A minibinder for a nuclear transport factor 2 family protein

A tryptophan on a β-strand is the most distinctive residue of the site considered here, on a nuclear transport factor 2 family protein from Sphaerotilaceae. The site also includes a proline-bearing loop and a helical surface with several small side chains. A 91-residue minibinder meets these features mainly through four strands. None of the binders described has been made or assayed, and both their structures and their binding outcomes are computed.

Target sequence: MTQGDEGLPTDPGLRRVGLYWALMQARDWAGAEALLHPSAACRWRATRERFDGAAAIVGVNAAYPEGWTIHLLALHRLGPDEALSVVRVDHDGRSFWAHSHVRFEGEWIAQLDEYWADAQAAPAWREGLDGRTLTPADARPGMPLDPALWT

Starting binder sequence: MSLEEKVEEIVKRKAREKIEKKLKESKSEAAYVKFPIEVEGKEFVVKVAVFRDTGKVQAAVFEKDPETGNYHEFDTLKLTIEDFGLEELLN

The two are predicted to dock like this:
Amino acid sequence: MTQGDEGLPTDPGLRRVGLYWALMQARDWAGAEALLHPSAACRWRATRERFDGAAAIVGVNAAYPEGWTIHLLALHRLGPDEALSVVRVDHDGRSFWAHSHVRFEGEWIAQLDEYWADAQAAPAWREGLDGRTLTPADARPGMPLDPALWT
Amino acid sequence: MSLEEKVEEIVKRKAREKIEKKLKESKSEAAYVKFPIEVEGKEFVVKVAVFRDTGKVQAAVFEKDPETGNYHEFDTLKLTIEDFGLEELLN
């Protein structure tokens, strides 16, 4: 069923990235792997980790302890073969965010260059700085993540 | 018969059985299979996914570069669920 214009992107590359996160949210590991180039690589910059191959990329996400929920917050086309996604993952009352720079080869997700940030307390040395306030926890629901909406 | 045509024929035959099995065994949105083939001394990996809700098929063949071990797209197959005769197994 084609869903078209529920406010979701029509750009094929952005739809591919949205589908990837939707399949991850659904724990459809085989579906997520289907979207990746066989030689795809994922880099986690903060930890200096690299996962080579579509199976490895899916496998590290599949191995994470259950209880998490993905919220797709943004998708942006950056160039002919390049996109950016922003997700928040909620797990056990905590949030984590990923900014993922995606590069395509043809229809395939070939590179994921990801920056993950964990929720943490603001450092105490900033307490009392002029112009500084704390904002509410991020509770944005994000885009719908039913895989059928993205195919 | 060209190499492309030989590969496509093998893919249609082999993928049908594998996709049928996946559709019967799992309710996952994607029925996905990945398998190697060798044709005329060249190594390929085949990827076929069928998405249950829409019936869309994504199928491609990647050739392995024997020197680097990396794959490159060899052919993108324009297949439909009707080409497999499996539309009754969707959802």
């Amino acid at each position: 069923m084609t869903q078209g214009d529920e406010g979701l992107p029509t750009d094929p590359g952005l739809r591919r990235v949205g589908l990837y996160w939707a399949l991850m949210q659904a724990r459809d590991w085989a579906g997520a792997e289907a979207l990746l180039h066989p030689s795809a690589a994922c880099r986690w910059r903060a930890t200096r980790e690299r996962f080579d191959g579509a199976a490895a990329i899916v496998g590290v996400n599949a191995a994470y302890p259950e209880g998490w929920t993905i919220h797709l917050l943004a998708l942006h086309r950056l160039g002919p073969d390049e996109a950016l996604s922003v997700v928040r993952v909620d797990h056990d009352g905590r949030s984590f965010w990923a900014h993922s720079h995606v590069r395509f080869e043809g229809e395939w997700i070939a590179q994921l260059d990801e920056y993950w940030a964990d929720a943490q307390a603001a450092p105490a040395w900033r307490e009392g700085l002029d112009g500084r306030t704390l904002t509410p926890a991020d509770a944005r629901p994000g885009m719908p993540l039913d895989p059928a909406l993205w195919t | 018969m060209s190499l492309e045509e030989k590969v496509e024929e093998i893919v249609k035959r082999k993928a049908r059985e594998k996709i049928e099995k996946k559709l019967k065994e799992s309710k996952s949105e994607a029925a996905y299979v990945k398998f190697p083939i060798e044709v005329e001394g060249k190594e390929f990996v085949v990827k076929v996914a069928v998405f249950r809700d829409t019936g869309k098929v994504q199928a491609a063949v990647f050739e392995k570069d024997p020197e680097t071990g990396n794959y490159h797209e060899f052919d993108t197959l324009k297949l439909t669920i009707e080409d497999f005769g499996l539309e009754e197994l969707l959802n």

Each variant is compared with the template, meaning the best design up to that point. Mutations are always in the binder.

The first variant has isoleucine in place of Phe51, a second-strand residue lying against the target's Leu19 and Thr151. Applied to the template, it is predicted to disfavor binding strongly. The binder can no longer be placed reliably, so the cause is uncertain, although a shorter, branched side chain may be unable to cover the same surface as a flat ring.

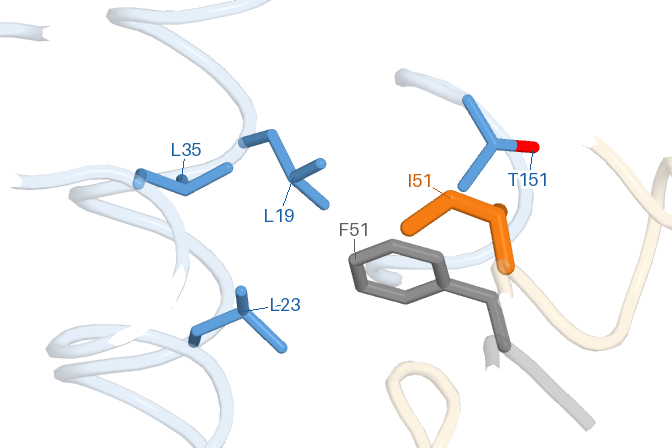
Isoleucine (orange) in place of Phe51 (gray), with target residues Leu19, Leu23, Leu35 and Thr151 in blue. Here and below, any dashes link polar atoms that lie close in one sampled model; the text goes by what most predictions agree on, which may be fewer bonds.

Leucine in place of Ala49 comes together with asparagine in place of Asp53. The alanine, on the second strand, only grazes target Ala34, while the aspartate, in a loop, rests on target Ala148. This variant is predicted to bind far better and becomes the template. Leu49 reaches Ala34 fully, and Asn53 hydrogen-bonds to target Thr151 and the Ala148 backbone. Both added nonpolar packing and new polar pairing may help, but their contributions cannot be separated.

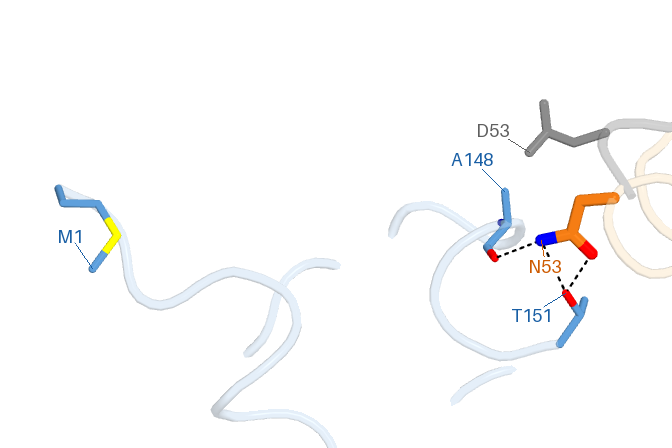
Asparagine in place of Asp53, with target Ala148 and Thr151.

Next comes arginine in place of Asn70, a fourth-strand residue that just brushes target Ser39. Modelled binding improves, and the mutation is kept. Arg70 lies against Ser39 and hydrogen-bonds to its backbone, probably because the longer side chain carries its donor groups across the gap.

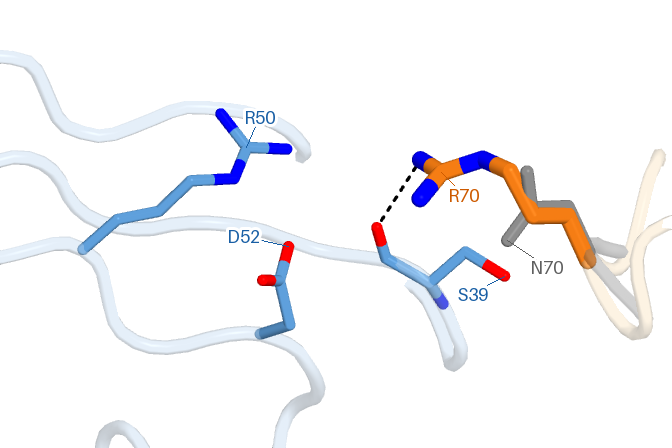
Arginine in place of Asn70, with target Ser39, Arg50 and Asp52.

On the binder's first strand, Ala30 makes only marginal contact with target Leu23 and Gly31. Leucine in its place is computed to favor binding and is carried forward. Leu30 settles over Gly31, whose lack of a side chain presumably leaves room for a larger nonpolar group. The gain comes even though binder Phe51 loses contact with target Leu19 and Leu35.

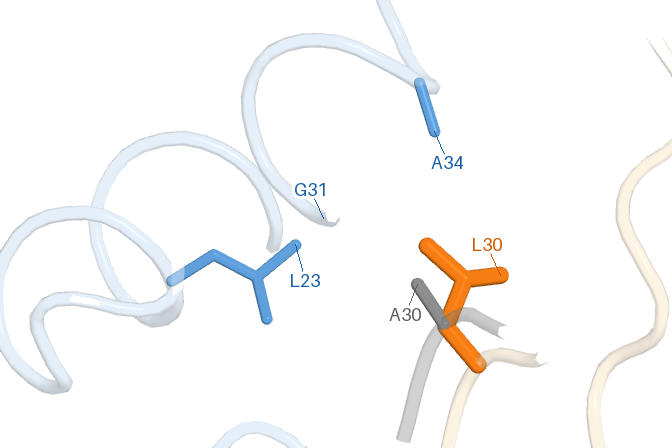
Leucine in place of Ala30, with target Leu23, Gly31 and Ala34.

The variant with asparagine in place of Leu30, the residue now covering Gly31, is predicted to bind far worse and is dropped. Asn30 finds no lasting partner on the target. Since the two side chains are similar in size, the position appears to need nonpolar character as well as reach.

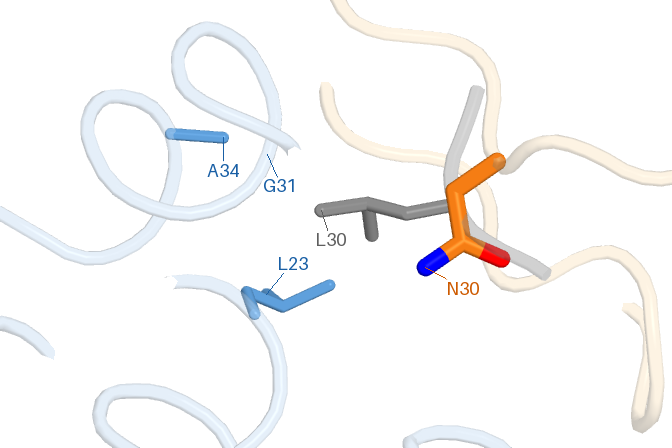
Asparagine in place of Leu30, with target Leu23, Gly31 and Ala34.

Further along the same strand, leucine stands in place of Tyr32, which rests on target Ala34. Predicted binding worsens greatly, and tyrosine stays. Leu32 still touches Ala34, but binder Val45 and Lys47 both lose contact with target Pro38. The broad ring may therefore help to set how the whole sheet sits on the target.

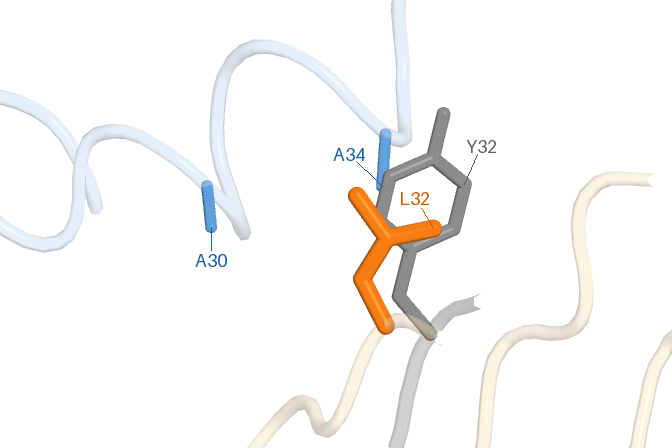
Leucine in place of Tyr32, with target Ala30 and Ala34.

Lys56, on the binder's third strand, has no consistent target contact in the current template. Asparagine in its place is predicted to favor binding and is retained. Asn56 has no regular partner either, so local contacts do not explain the gain. The effect may be indirect: binder Leu30 now meets target Leu35, Tyr32 meets target Glu33, and Glu73 hydrogen-bonds to the target tryptophan, Trp108.

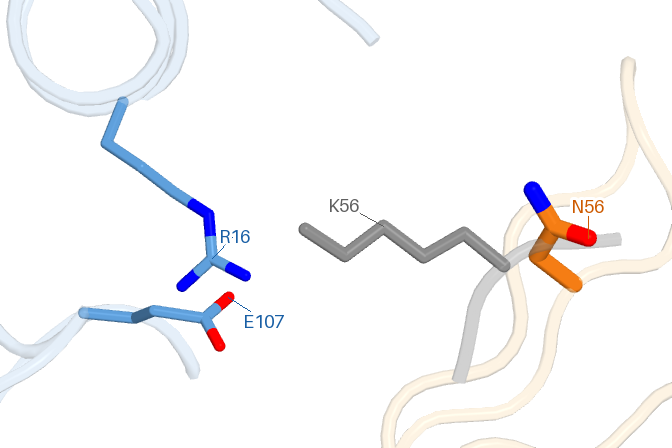
Asparagine in place of Lys56, with target Arg16 and Glu107.

Phenylalanine in place of Val45 is combined with leucine in place of Ala60. The valine, on the second strand, touches target Pro38, and the alanine, on the third, sits against Trp108. The variant is expected to bind far worse and is discarded. No dependable arrangement of the complex emerges. Both mutations add bulk where the proteins already meet, which suggests crowding, though neither is tested alone.

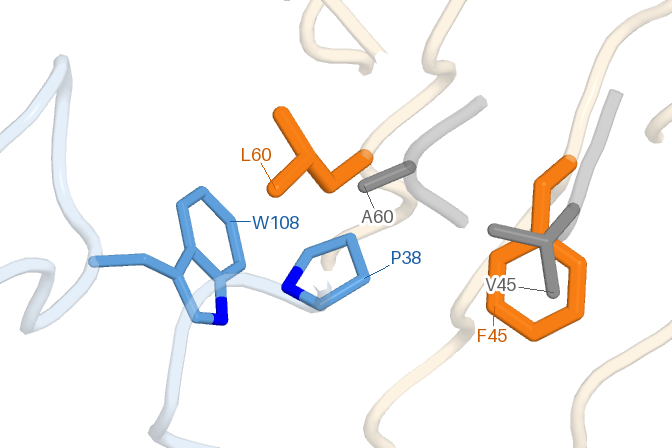
Phenylalanine in place of Val45 and leucine in place of Ala60, with target Pro38 and Trp108.

The next mutation is lysine in place of Gln58, a third-strand residue that hydrogen-bonds to target Arg16 and Glu107 and leans on Trp108. Computed binding holds about level, and the template is unchanged. Lys58 keeps the tryptophan contact and forms a salt bridge with Glu107, but the Arg16 bond disappears and binder Lys78 loses its own bridge to Glu107. The exchanges plausibly cancel.

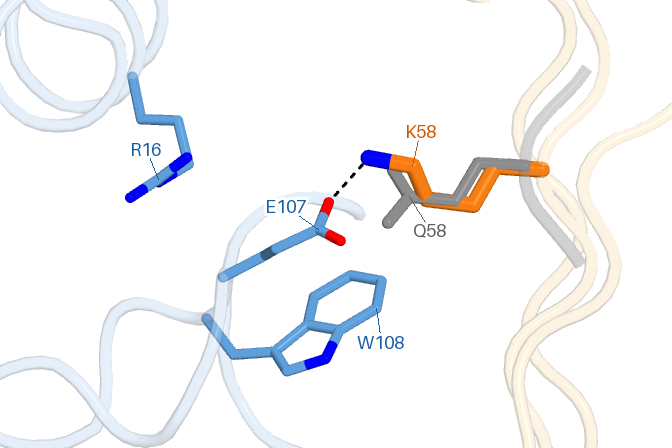
Lysine in place of Gln58, with target Arg16, Glu107 and Trp108.

Leucine in place of Tyr32 recurs in the present template, where the ring spans target Ala30, Glu33 and Ala34. It is again predicted to disfavor binding strongly and is rejected. This time the binder has no well-defined placement, consistent with a need for a broad side chain over this helix.

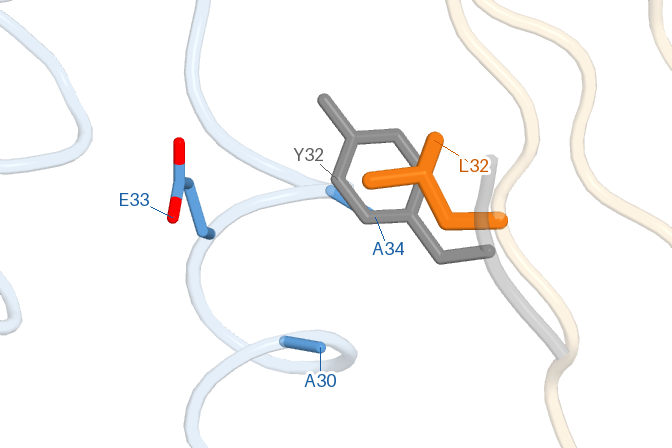
Leucine in place of Tyr32, with target Ala30, Glu33 and Ala34.

Isoleucine in place of Lys47 is paired with tyrosine in place of Phe51. From the second strand, the lysine hydrogen-bonds to the backbone of target Glu33, Ala34 and Leu36 and lies along Ala34, Pro38 and Trp108, while the phenylalanine touches target Thr151. The variant is modelled as a far weaker binder and is dropped. Both new residues preserve the packing of the old, but isoleucine cannot donate side-chain hydrogen bonds. Carbonyl oxygens exposed at the end of a helix suit an ammonium group, so its removal is a likely cause, although the tyrosine may also contribute.

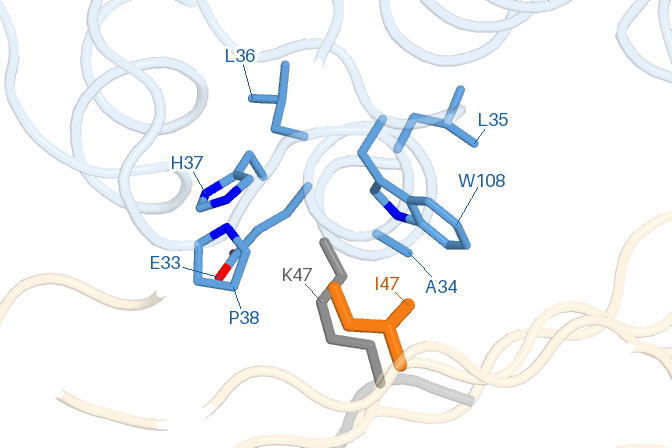
Isoleucine in place of Lys47, with target Glu33, Ala34, Leu36, Pro38 and Trp108.

In a binder loop, isoleucine takes the place of Ser28, which hydrogen-bonds to target Asp28. Predicted binding worsens, so serine remains. Ile28 scarcely reaches the aspartate, and the likely cost is the loss of a hydroxyl that can pair with the carboxylate.

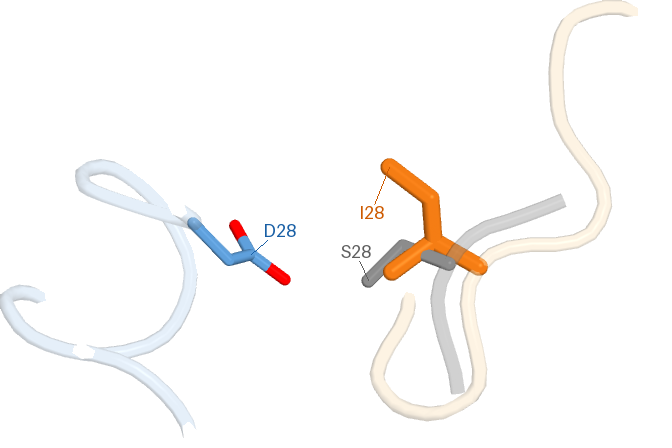
Isoleucine in place of Ser28, with target Asp28.

Applied to the template, tyrosine in place of Val45, the neighbor of target Pro38, is roughly neutral for predicted binding and is not adopted. Tyr45 maintains the proline contact, while binder Lys47 loses its contact with Pro38 and its bond to the Glu33 backbone. That a ring is tolerated here hints that Leu60 is the more disruptive mutation in the variant that also carries Phe45.

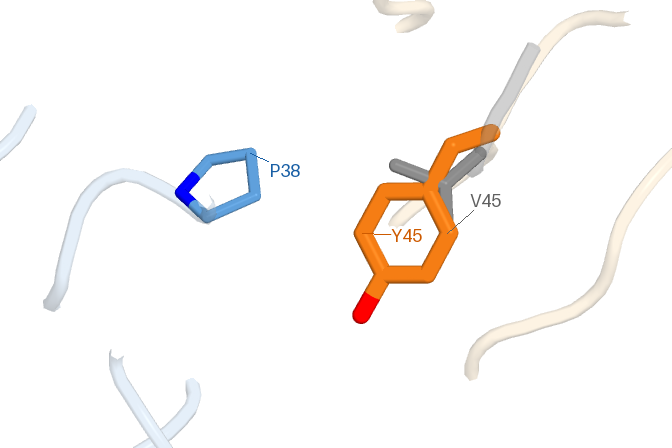
Tyrosine in place of Val45, with target Pro38.

On the fourth strand, histidine stands in place of Tyr71, which rests on target Pro38 and makes a backbone hydrogen bond to Ser39. The variant is expected to bind worse and is set aside. His71 keeps both interactions and even adds a bond to Ser39, but binder Val45 parts from Pro38 and Glu73 loses its bond to Trp108. The smaller ring may shift the sheet at its neighbors' expense.

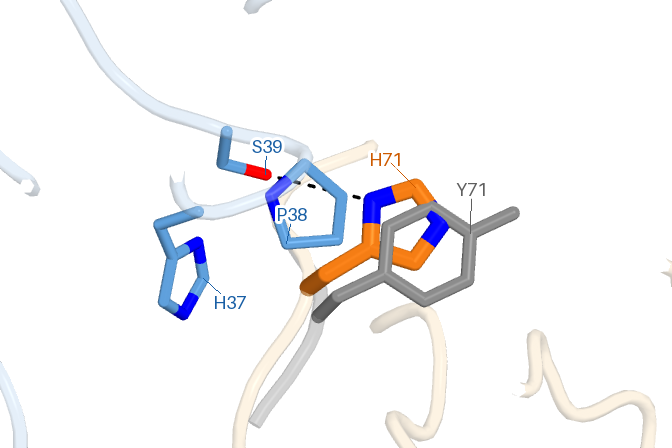
Histidine in place of Tyr71, with target His37, Pro38 and Ser39.

Lysine in place of Glu73 reverses the charge of the fourth-strand residue that hydrogen-bonds to target Trp108. Computed binding worsens sharply, and glutamate stays. Lys73 hardly touches the tryptophan and cannot accept a hydrogen bond from the indole NH, which probably accounts for part of the loss. Binder Arg70 also comes close to target Arg50, a possible source of repulsion.

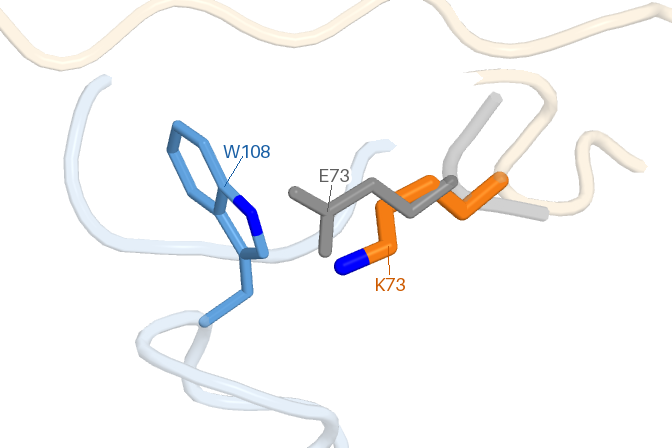
Lysine in place of Glu73, with target Trp108.

The best design overall has leucine in place of Ala30 and Ala49, asparagine in place of Asp53 and Lys56, and arginine in place of Asn70. It is predicted to bind far better than the starting binder, and its interface is modelled with confidence.

Final binder sequence: MSLEEKVEEIVKRKAREKIEKKLKESKSELAYVKFPIEVEGKEFVVKVLVFRNTGNVQAAVFEKDPETGRYHEFDTLKLTIEDFGLEELLN

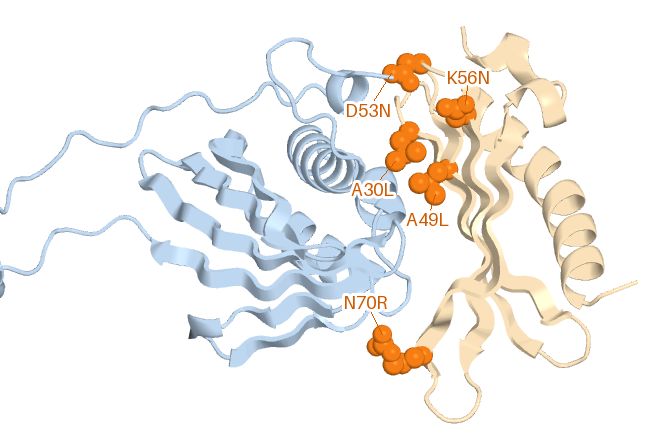
The final complex, with the target in pale blue, the binder in pale orange and the side chains that differ from the start as orange spheres.

The predictions favor a binder that surrounds target Trp108 with nonpolar surface, supplied here by residues including Leu49, Phe62 and a probably size-limited Ala60, and that offers it a hydrogen-bond acceptor at position 73. Over the target helix they favor leucine at 30 and a broad ring at 32, with a hydroxyl at 28 for target Asp28 and, most likely, lysine at 47 for the exposed backbone. Along the target's Pro38 loop, tyrosine suits binder position 71, while 45 accepts valine or tyrosine. Arginine is preferred at 70, where it ultimately forms a salt bridge with target Glu105. Near target Ala148 and Thr151, the favored design has phenylalanine at 51 and asparagine at 53, the latter assessed only together with Leu49. Asparagine is also preferred to lysine at 56, whereas 58 takes glutamine or lysine about equally well.

The predictions argue against asparagine at 30, aliphatic replacements for the rings at 32 and 51, histidine at 71, positive charge at 73, and simultaneous enlargement of 45 and 60. They likewise discourage nonpolar side chains where the target presents a carboxylate or backbone carbonyls in need of a donor.